# Fitting a Three-Helix Minibinder to the Greasy Groove of an HD Domain Protein

## The target and its site

The target is an HD domain-containing protein from Eubacteriales, and the sequence shown may be one domain of it. HD domains are named for the conserved histidine and aspartate residues that typically bind metal in this family.

Target sequence: MNRVKQFINCVFAKITKKDMEFINNYLDENEKKILYKLPVYDLKHSVNVARDIYTNESEEEIKKNNLNHKEIVKSAILHDVGKIHTPLNVIDKSILVLLNNITKTKIKKYSDRNSKIYIFYNHGEEGYKILKEKGYDKEFLNIIRNHHNYKIQNKWLDILRKYDDRN

The site is largely nonpolar. One side is a helix near the start of the chain, carrying V4, F7, I8, V11 and F12. Alongside it runs the stretch from V90 to T103, where I91, I95, L98, L99 and I102 offer more greasy surface. Polar and charged groups break up this surface or border it: N89, D92, S94, K104, N114 and K116.

The binder is a minibinder of 70 residues, built from three helices.

Starting design: MTREEAIDYLIELFDEGDGGYSEEFIDNLKKLLKEFEDSKDKELVKALKEIIKAAEEIRKKEKKKKKKKK

Co-folded model of the target and the binder:
């Protein structure tokens, strides 16, 4: 039942003027052209993750860890851009989550034969490919590339994943 | 059918195109659900029910969008 409510809410997700103003604080026009290619659900998710970080993570505490609050928020806005070429609607995601759970991730082997399965597991890598020639530094690109690769851990990824998992 | 056969069937039901969750797709999910409805595989049954309900809501939204264009 909770999953059905989440799916229904995603179907009706909208990008508000407040959301667009938030994005404008972090992205230039070229970055926004890329970001706005995302389906509305994924865009809303990314903005919500970024807003939660902005609201709940102290800039002073982040600075103590030699991190930049603005860059972390920006990485959250952009973390799923790898999905722009193979959009996954709510139904796609529901089926993939089901299959991932009941097969214990064994459906990953179909990634070479099914683009939806491929992007489900590889949108970090695809996001990296989209952004790598656009002037981002190595650390930022590493965050985008590896946000679902849980073998790689650092404080920036810990923050991003914390709020990504909540949304 | 078996759980493994149902999984293979679900993978085959994926549309290759954008948002191609047709009435036929939903009907095929309902047929699959009916086959497992009385089974002990409660996780599969619950997930199928959730997917079917979400697909029906998306189709309702698409019908409203078409009415607005007319």
């Amino acid at each position: 039942m909770n999953r059905v409510k989440q799916f229904i809410n995603c179907v009706f997700a909208k990008i508000t003027k407040k959301d667009m103003e938030f994005i404008n604080n972090y992205l230039d026009e070229n970055e926004k052209k890329i970001l706005y290619k995302l389906p509305v659900y994924d865009l809303k998710h990314s903005v919500n993750v970024a807003r939660d970080i902005y609201t709940n993570e102290s800039e002073e505490e982040i600075k103590k860890n030699n991190l930049n609050h603005k860059e972390i928020v920006k990485s959250a806005i952009l973390h799923d851009v790898g999905k722009i070429h193979t959009p996954l609607n709510v139904i796609d995601k529901s089926i993939l989550v089901l299959l991932n759970n009941i097969t214990k991730t064994k459906i990953k082997k179909y990634s070479d034969r099914n683009s939806k399965i491929y992007i489900f597991y590889n949108h970090g890598e695809e996001g990296y490919k989209i952004l790598k020639e656009k002037g981002y530094d190595k650390e930022f690109l590493n965050i985008i590339r590896n946000h679902h690769n849980y073998k790689i851990q650092n404080k920036w990824l810990d923050i991003l994943r914390k709020y990504d998992d909540r949304n | 059918m078996t759980r493994e056969e149902a999984i293979d069937y679900l993978i085959e039901l994926f549309d290759e195109g954008d948002g191609g969750y047709s009435e036929e797709f939903i009907d095929n999910l309902k047929k699959l659900l009916k086959e497992f409805e009385d089974s002990k595989d409660k996780e599969l049954v619950k997930a199928l029910k959730e997917i079917i309900k979400a697909a029906e809501e998306i189709r309702k939204k698409e019908k409203k969008k078409k009415k607005k264009k007319k």

In the starting model, helix 1 of the binder lays I7, L10, I11 and F14 against the target's L99, Y110, I95 and their neighbors. Y21, in the loop that follows, and F25, in helix 2, both meet I91. Helix 3 runs along the target's first helix, with A54 near F7 and I58 near V11. Its E50 forms a salt bridge with the target's R3, which is not to be confused with the binder's own R3.

All structures here are computed, and each effect comes from comparing how a structure prediction model scores the interfaces; nothing was measured, and whether any of these designs really binds is unknown. Each step below is compared with the best design so far.

## The outer part of helix 3 and the core of helix 2

Step 1 is the swap E57→D, in helix 3. The variant is expected to bind about as well as the starting design, which remains the best design so far. E57 rests against the target's I8, while the shorter D57 has no lasting contact with the target. The binder's R3 also loses its contact with I102. The swap keeps the negative charge, which may be why so little changes.

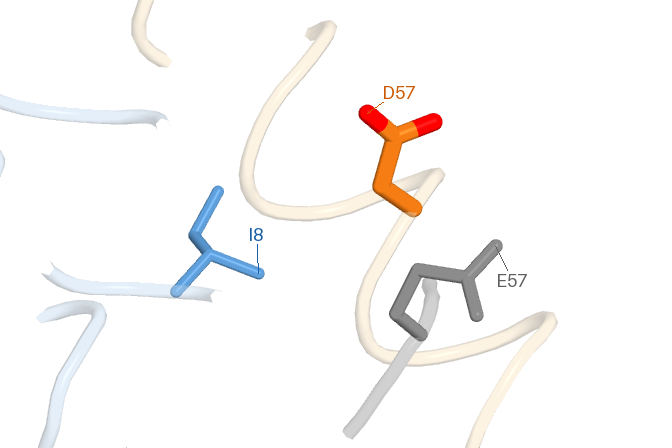
Close-up of E57→D near the target's I8, with the old side chain in gray, the new one in orange and the target in blue. Throughout, dashed lines are the polar contacts of just the one model drawn; the description keeps to bonds found in a majority of the models.

Step 2 is F36→L, in helix 2. The result is expected to be a stronger binder, and it becomes the best design so far. Neither F36 nor L36 reaches the target. Elsewhere, F25 gives up its contact with I91 and E43 its contact with I102, so the contacts do not explain the gain. Any benefit would have to arise indirectly, perhaps within the binder itself.

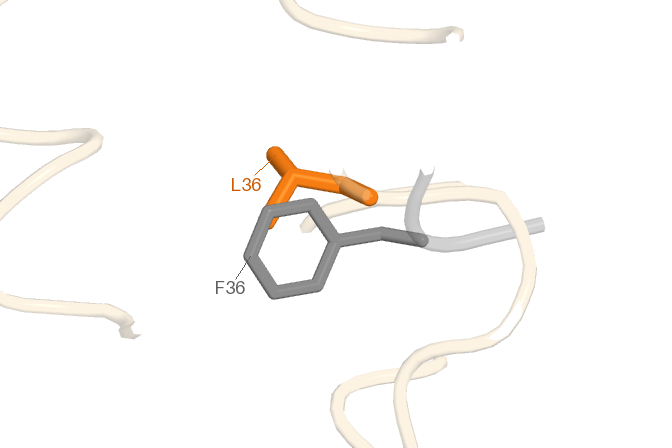
Close-up of F36→L, where no target residue is close enough to be drawn.

## The end of helix 1 and the loop after it

Step 3 is F14→M, near the end of helix 1. This variant is expected to be a stronger binder again and is carried forward. F14 lies against I95, L96, N114, K116 and I117 of the target. M14 keeps I95 and L96, and its backbone gains a hydrogen bond to K116. The new side chain touches fewer residues, but it is still nonpolar and more flexible than the ring, which may let it suit this mixed patch better.

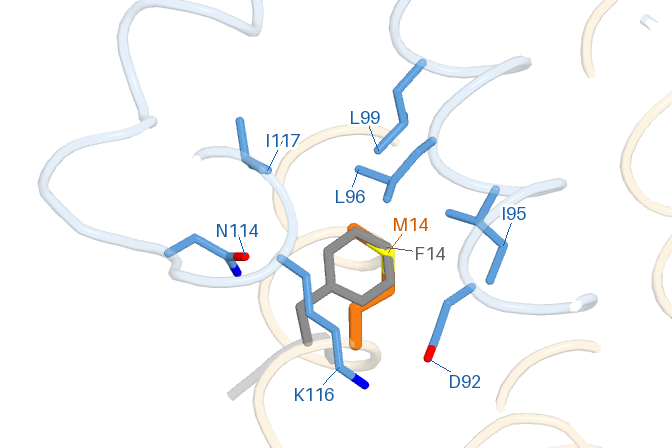
Close-up of F14→M with the target's D92, I95, L96, L99, N114, K116 and I117.

Step 4 is G20→Y, in the loop. It is expected to be a weaker binder, so the design with M14 stays in place. G20 only grazes N89 and I91, and Y20 makes no more than slight contact with N89. Other contacts do appear: F25 meets I91, and E50 pairs with the target's R3. These do not make up the difference in the prediction. A likely reason is that a large ring is added to the loop without finding a surface to rest on.

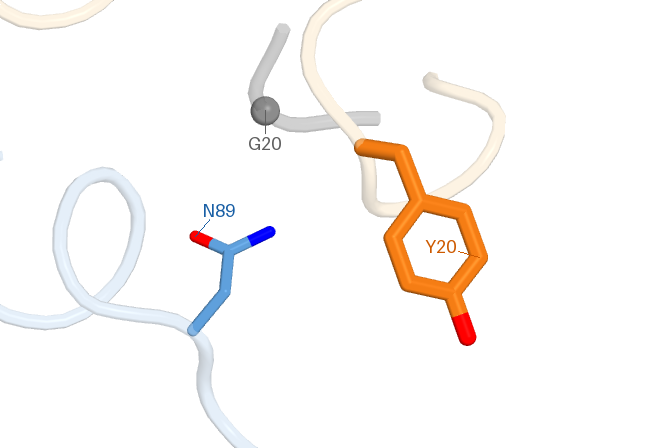
Close-up of G20→Y beside the target's N89, with the old binder laid onto the new pose.

## The middle of helix 3

Step 5 makes three swaps in helix 3 together: K46→D, I51→Y and A54→M. The combination is expected to be a stronger binder and becomes the best design so far. Residue 46 has no lasting contact with the target before or after. Y51 keeps I51's contacts with S94, I95 and L98 and adds a hydrogen bond to S94. M54 reaches both V4 and F7, where A54 meets only V4.

Helix 1 adjusts too. L10 trades I95 for L98, M14 gains D92 and K116, and R3 and I7 both lose I102. The tyrosine's added polar contact and the methionine's longer nonpolar side chain both look suited to their surroundings, but the swaps came together, so the gain cannot be assigned to any one of them.

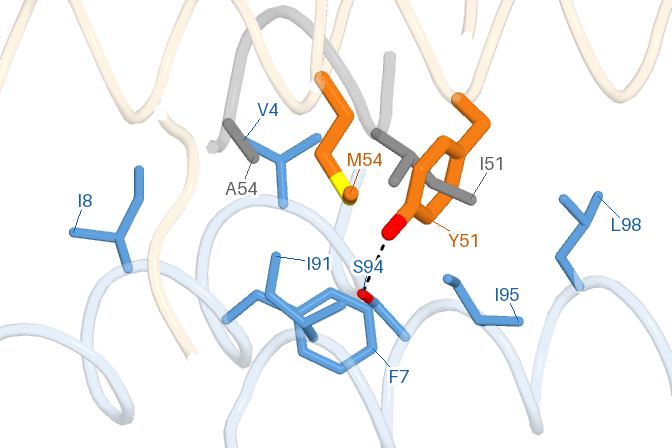
Close-up of I51→Y and A54→M with the target's V4, F7, I8, I91, S94, I95 and L98.

Step 6 is A47→V, also in helix 3. The variant is expected to be a weaker binder and is set aside. A47 lightly touches L98 and I102, whereas V47 presses against I95, L98, L99 and I102. The binder shifts as a whole. R3 regains I102, E4 forms a salt bridge with K109, and I7 moves to Y110, but I7 loses L99 and T103, and L10 loses L98. The extra bulk probably costs helix 1 more than it gives helix 3.

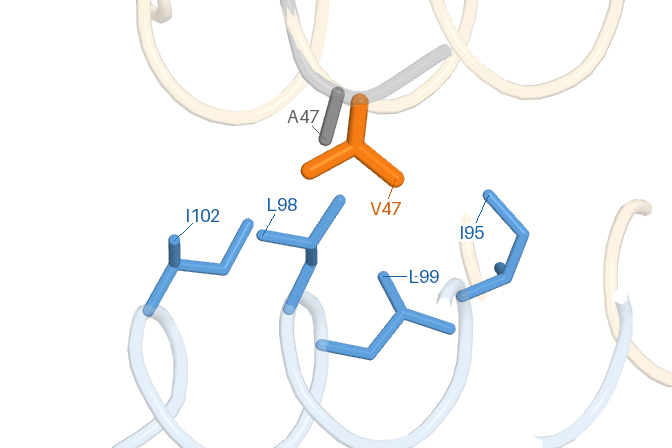
Close-up of A47→V with the target's I95, L98, L99 and I102, the old binder laid onto the new pose.

## The loop tyrosine and its neighbors on helix 3

Step 7 is Y21→H, in the loop. It is expected to be a far weaker binder, and the best design so far is unchanged. Y21 lies against V90 and I91 and hydrogen-bonds to S94. With H21, the model no longer places the binder reliably, so the new contacts cannot be read. Histidine is smaller and more polar than tyrosine, which may suit the nonpolar V90 and I91 poorly.

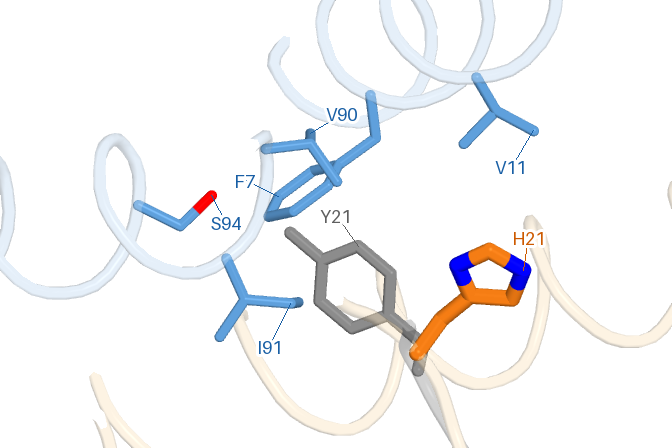
Close-up of Y21→H with the target's F7, V11, V90, I91 and S94.

Step 8 combines G20→Y, A47→V and Y51→I. Together they are expected to give a far weaker binder, and none is kept. Y20 has no lasting contact with the target, and V47 rests on L98 and I102. I51 keeps only I95, losing S94, L98 and the hydrogen bond. Y21 loses its own hydrogen bond to S94, I7 loses T103, and L10 loses L98.

New contacts appear as well: E4 with K109, D8 with Y110, and M54 with S94. G20→Y and A47→V are each predicted to weaken binding when tried alone, so the share due to Y51→I stays open. The lost polar contacts at S94 may contribute.

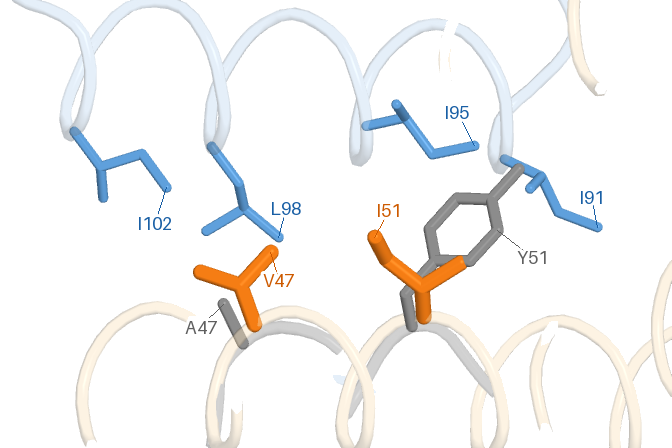
Close-up of Y51→I and A47→V with the target's I91, I95, L98 and I102, the old binder laid onto the new pose.

Step 9 is E50→Q, in helix 3. This swap is expected to give a weaker binder, and E50 stays. In the best design so far, E50 has no lasting contact with the target, while Q50 lightly touches V4 and L98. The contacts alone therefore do not account for the loss. One possibility is charge: E50 pairs with the target's R3 in some of the earlier models, and neutral glutamine cannot form that salt bridge.

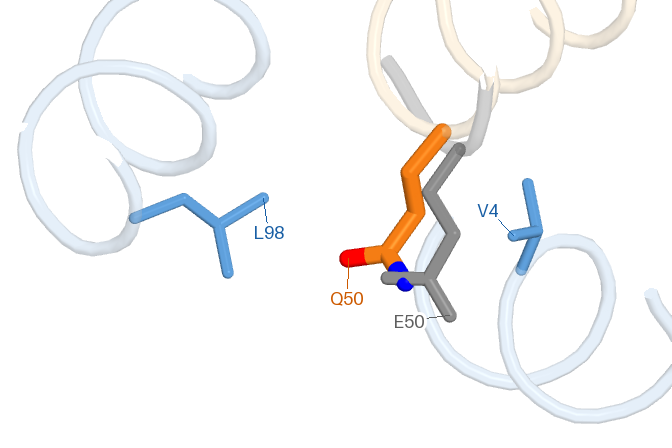
Close-up of E50→Q with the target's V4 and L98, the old binder laid onto the new pose.

## Along helix 1

Step 10 is R3→E, at the start of helix 1. The variant is expected to bind about equally well, and the best design so far stands. The side chain of R3 hydrogen-bonds to the backbone of the target's I102. E3 makes only light contact there, while L44 moves onto I102. That new nonpolar contact may offset the lost hydrogen bond.

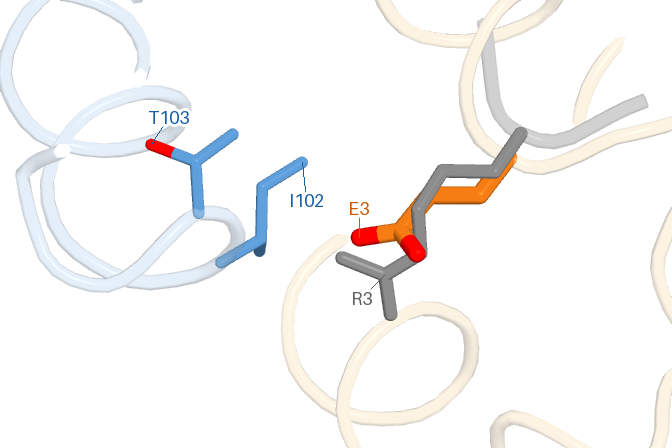
Close-up of R3→E with the target's I102 and T103.

Step 11 is L10→Y, in the middle of helix 1. It is expected to be a far weaker binder and is not carried forward. L10 sits against L98 and L99, and Y10 touches both and I95 besides. L44 also gains I102. Against this, F25 loses I91 and E43 loses its salt bridge with K104. The larger, more polar side chain probably fits at the expense of contacts elsewhere.

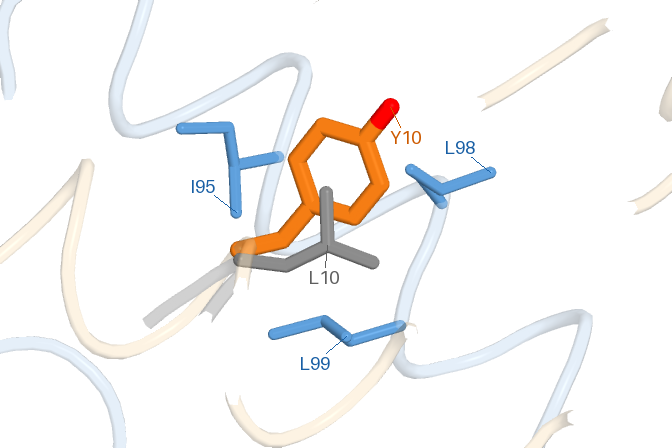
Close-up of L10→Y with the target's I95, L98 and L99.

Step 12 is L13→F, one turn further along. The prediction shows essentially no change in binding, and L13 is retained. Both side chains only brush I95, and I11 picks up a contact with I107. Position 13 appears to lie at the margin of the interface, where a larger nonpolar group matters little.

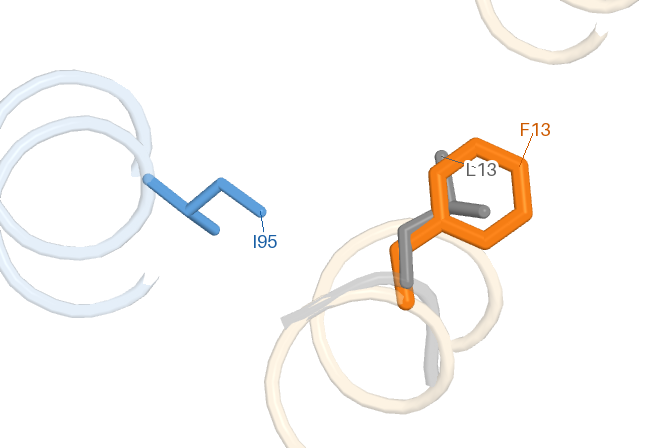
Close-up of L13→F beside the target's I95.

Step 13 makes three swaps: I11→V and D15→Q in helix 1, and E43→Q in helix 3. The variant is expected to be a far weaker binder, and all three are dropped. V11 keeps I117, adds Y110 and N114, and gains a hydrogen bond from its backbone to N114. D15 hydrogen-bonds to N114; Q15 instead rests against N114, and its side chain hydrogen-bonds to the backbone of S115.

E43 has a salt bridge with K104, which Q43 replaces with contact to I102. Further off, E4 pairs with K109, and I7 and D8 both reach Y110, while I7 loses L99 and T103 and L10 loses L98. Losing the charge pair at K104 is a plausible part of the cost, but the swaps cannot be separated.

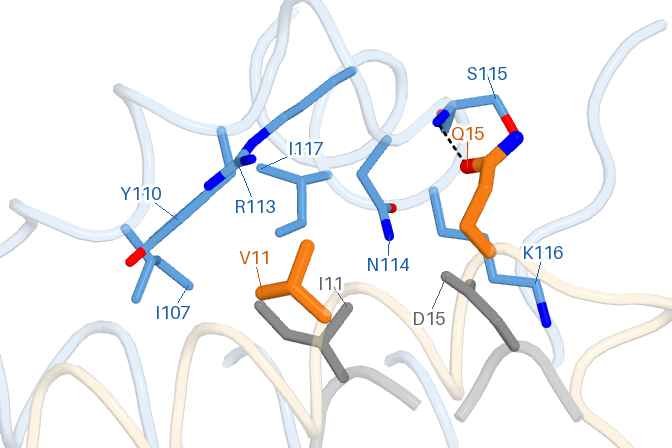
Close-up of I11→V and D15→Q with the target's I107, Y110, R113, N114, S115, K116 and I117.

## Around I91 and back to both long helices

Step 14 combines L13→F, Y21→M and F25→D. The combination is expected to be a far weaker binder, and the best design so far holds. Y21 has its contacts with V90, I91 and S94, and F25 lies against I91 and I95. In the variant, the binder's placement is too uncertain for new contacts to be read. L13→F alone changes little, so suspicion falls on the other two, though they are not tested apart. A charged aspartate would be expected to sit poorly against I91 and I95.

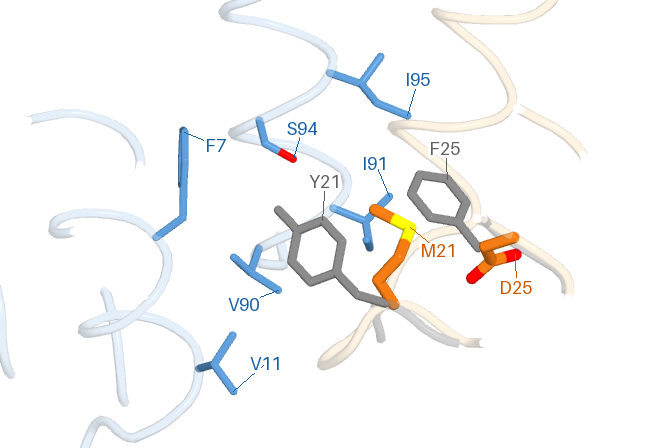
Close-up of Y21→M and F25→D with the target's F7, V11, V90, I91, S94 and I95, the variant laid onto the earlier design's pose.

Step 15 is E57→V, in helix 3. It is expected to be a far weaker binder, and E57 remains. E57 lightly touches V4, while V57 settles against F7 and I8. More nonpolar contact thus comes with a worse prediction, which the contacts do not explain. Since E57→D, which keeps the charge, makes little difference, the negative charge may be what matters here.

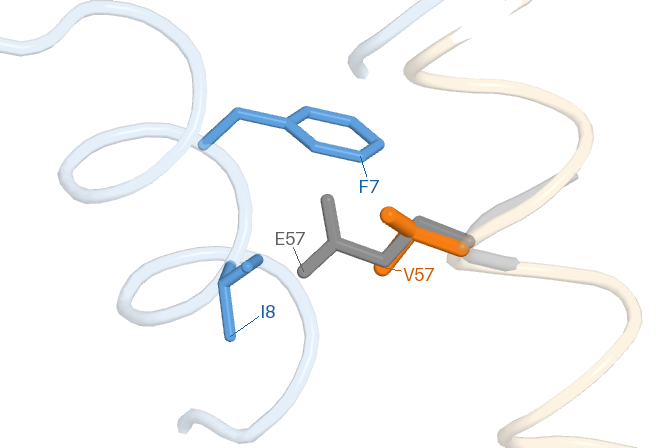
Close-up of E57→V with the target's F7 and I8, the old binder laid onto the new pose.

Step 16 is L10→F, in helix 1. This variant too is expected to be a far weaker binder, and L10 is kept. F10 touches I95 and L99 but loses L98. F25 loses I91, as it does with Y10, and Y51 loses its hydrogen bond to S94. Phenylalanine is nonpolar, so polarity alone cannot explain the trouble at this position; the size of an aromatic ring is the likelier cause.

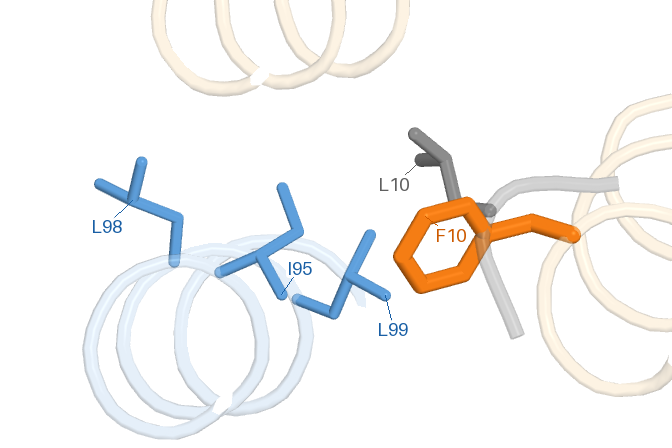
Close-up of L10→F with the target's I95, L98 and L99.

## The complete interface

The best design overall is the one reached at step 5. It carries F14→M, F36→L, K46→D, I51→Y and A54→M, and it is expected to be a far stronger binder than the starting design.

Final design: MTREEAIDYLIELMDEGDGGYSEEFIDNLKKLLKELEDSKDKELVDALKEYIKMAEEIRKKEKKKKKKKK

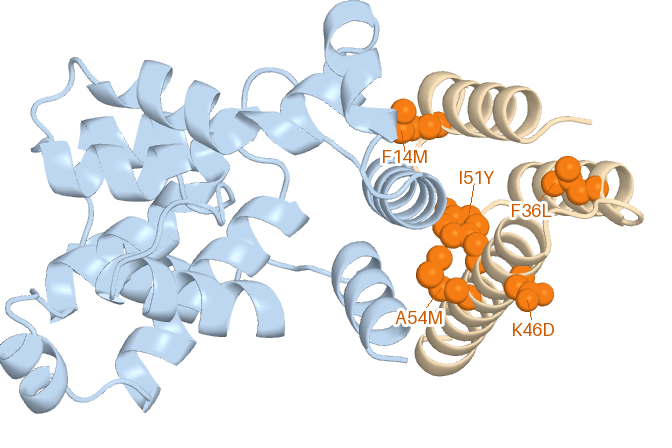
The whole complex, with the target in pale blue, the binder in pale orange and the side chains that differ from the start as orange spheres.

## What this target wants from a binder

The predictions favor a nonpolar core with a few well-placed polar contacts. On helix 1, position 10 calls for leucine against L98 and L99; both aromatic replacements are predicted to be costly. Position 14 favors methionine over phenylalanine beside I95, L96 and K116. Positions 3 and 13 tolerate the changes tried.

Around I91, the predictions favor keeping Y21, which combines nonpolar contact with a hydrogen bond to S94. F25 suits I91 and I95, and a charge there looks unwise, although it was tried only alongside other swaps. G20 is best left small.

On helix 3, A47 should also stay small, since added bulk shifts the binder. Y51 and M54 appear to suit S94 and the V4 and F7 patch, but they arrived together with K46→D, so their separate value is unproven. Negative charge is favored at positions 50 and 57, even where contacts are slight. Keeping E43 opposite K104, and I11 and D15 near I117 and N114, is the cautious choice, because their replacements were tested only as a group.

The broader lesson is that more contact is not always better. Several swaps that add contacts at their own position are predicted to weaken binding, often as contacts elsewhere are lost. A new side chain is best judged by what it does to the whole interface.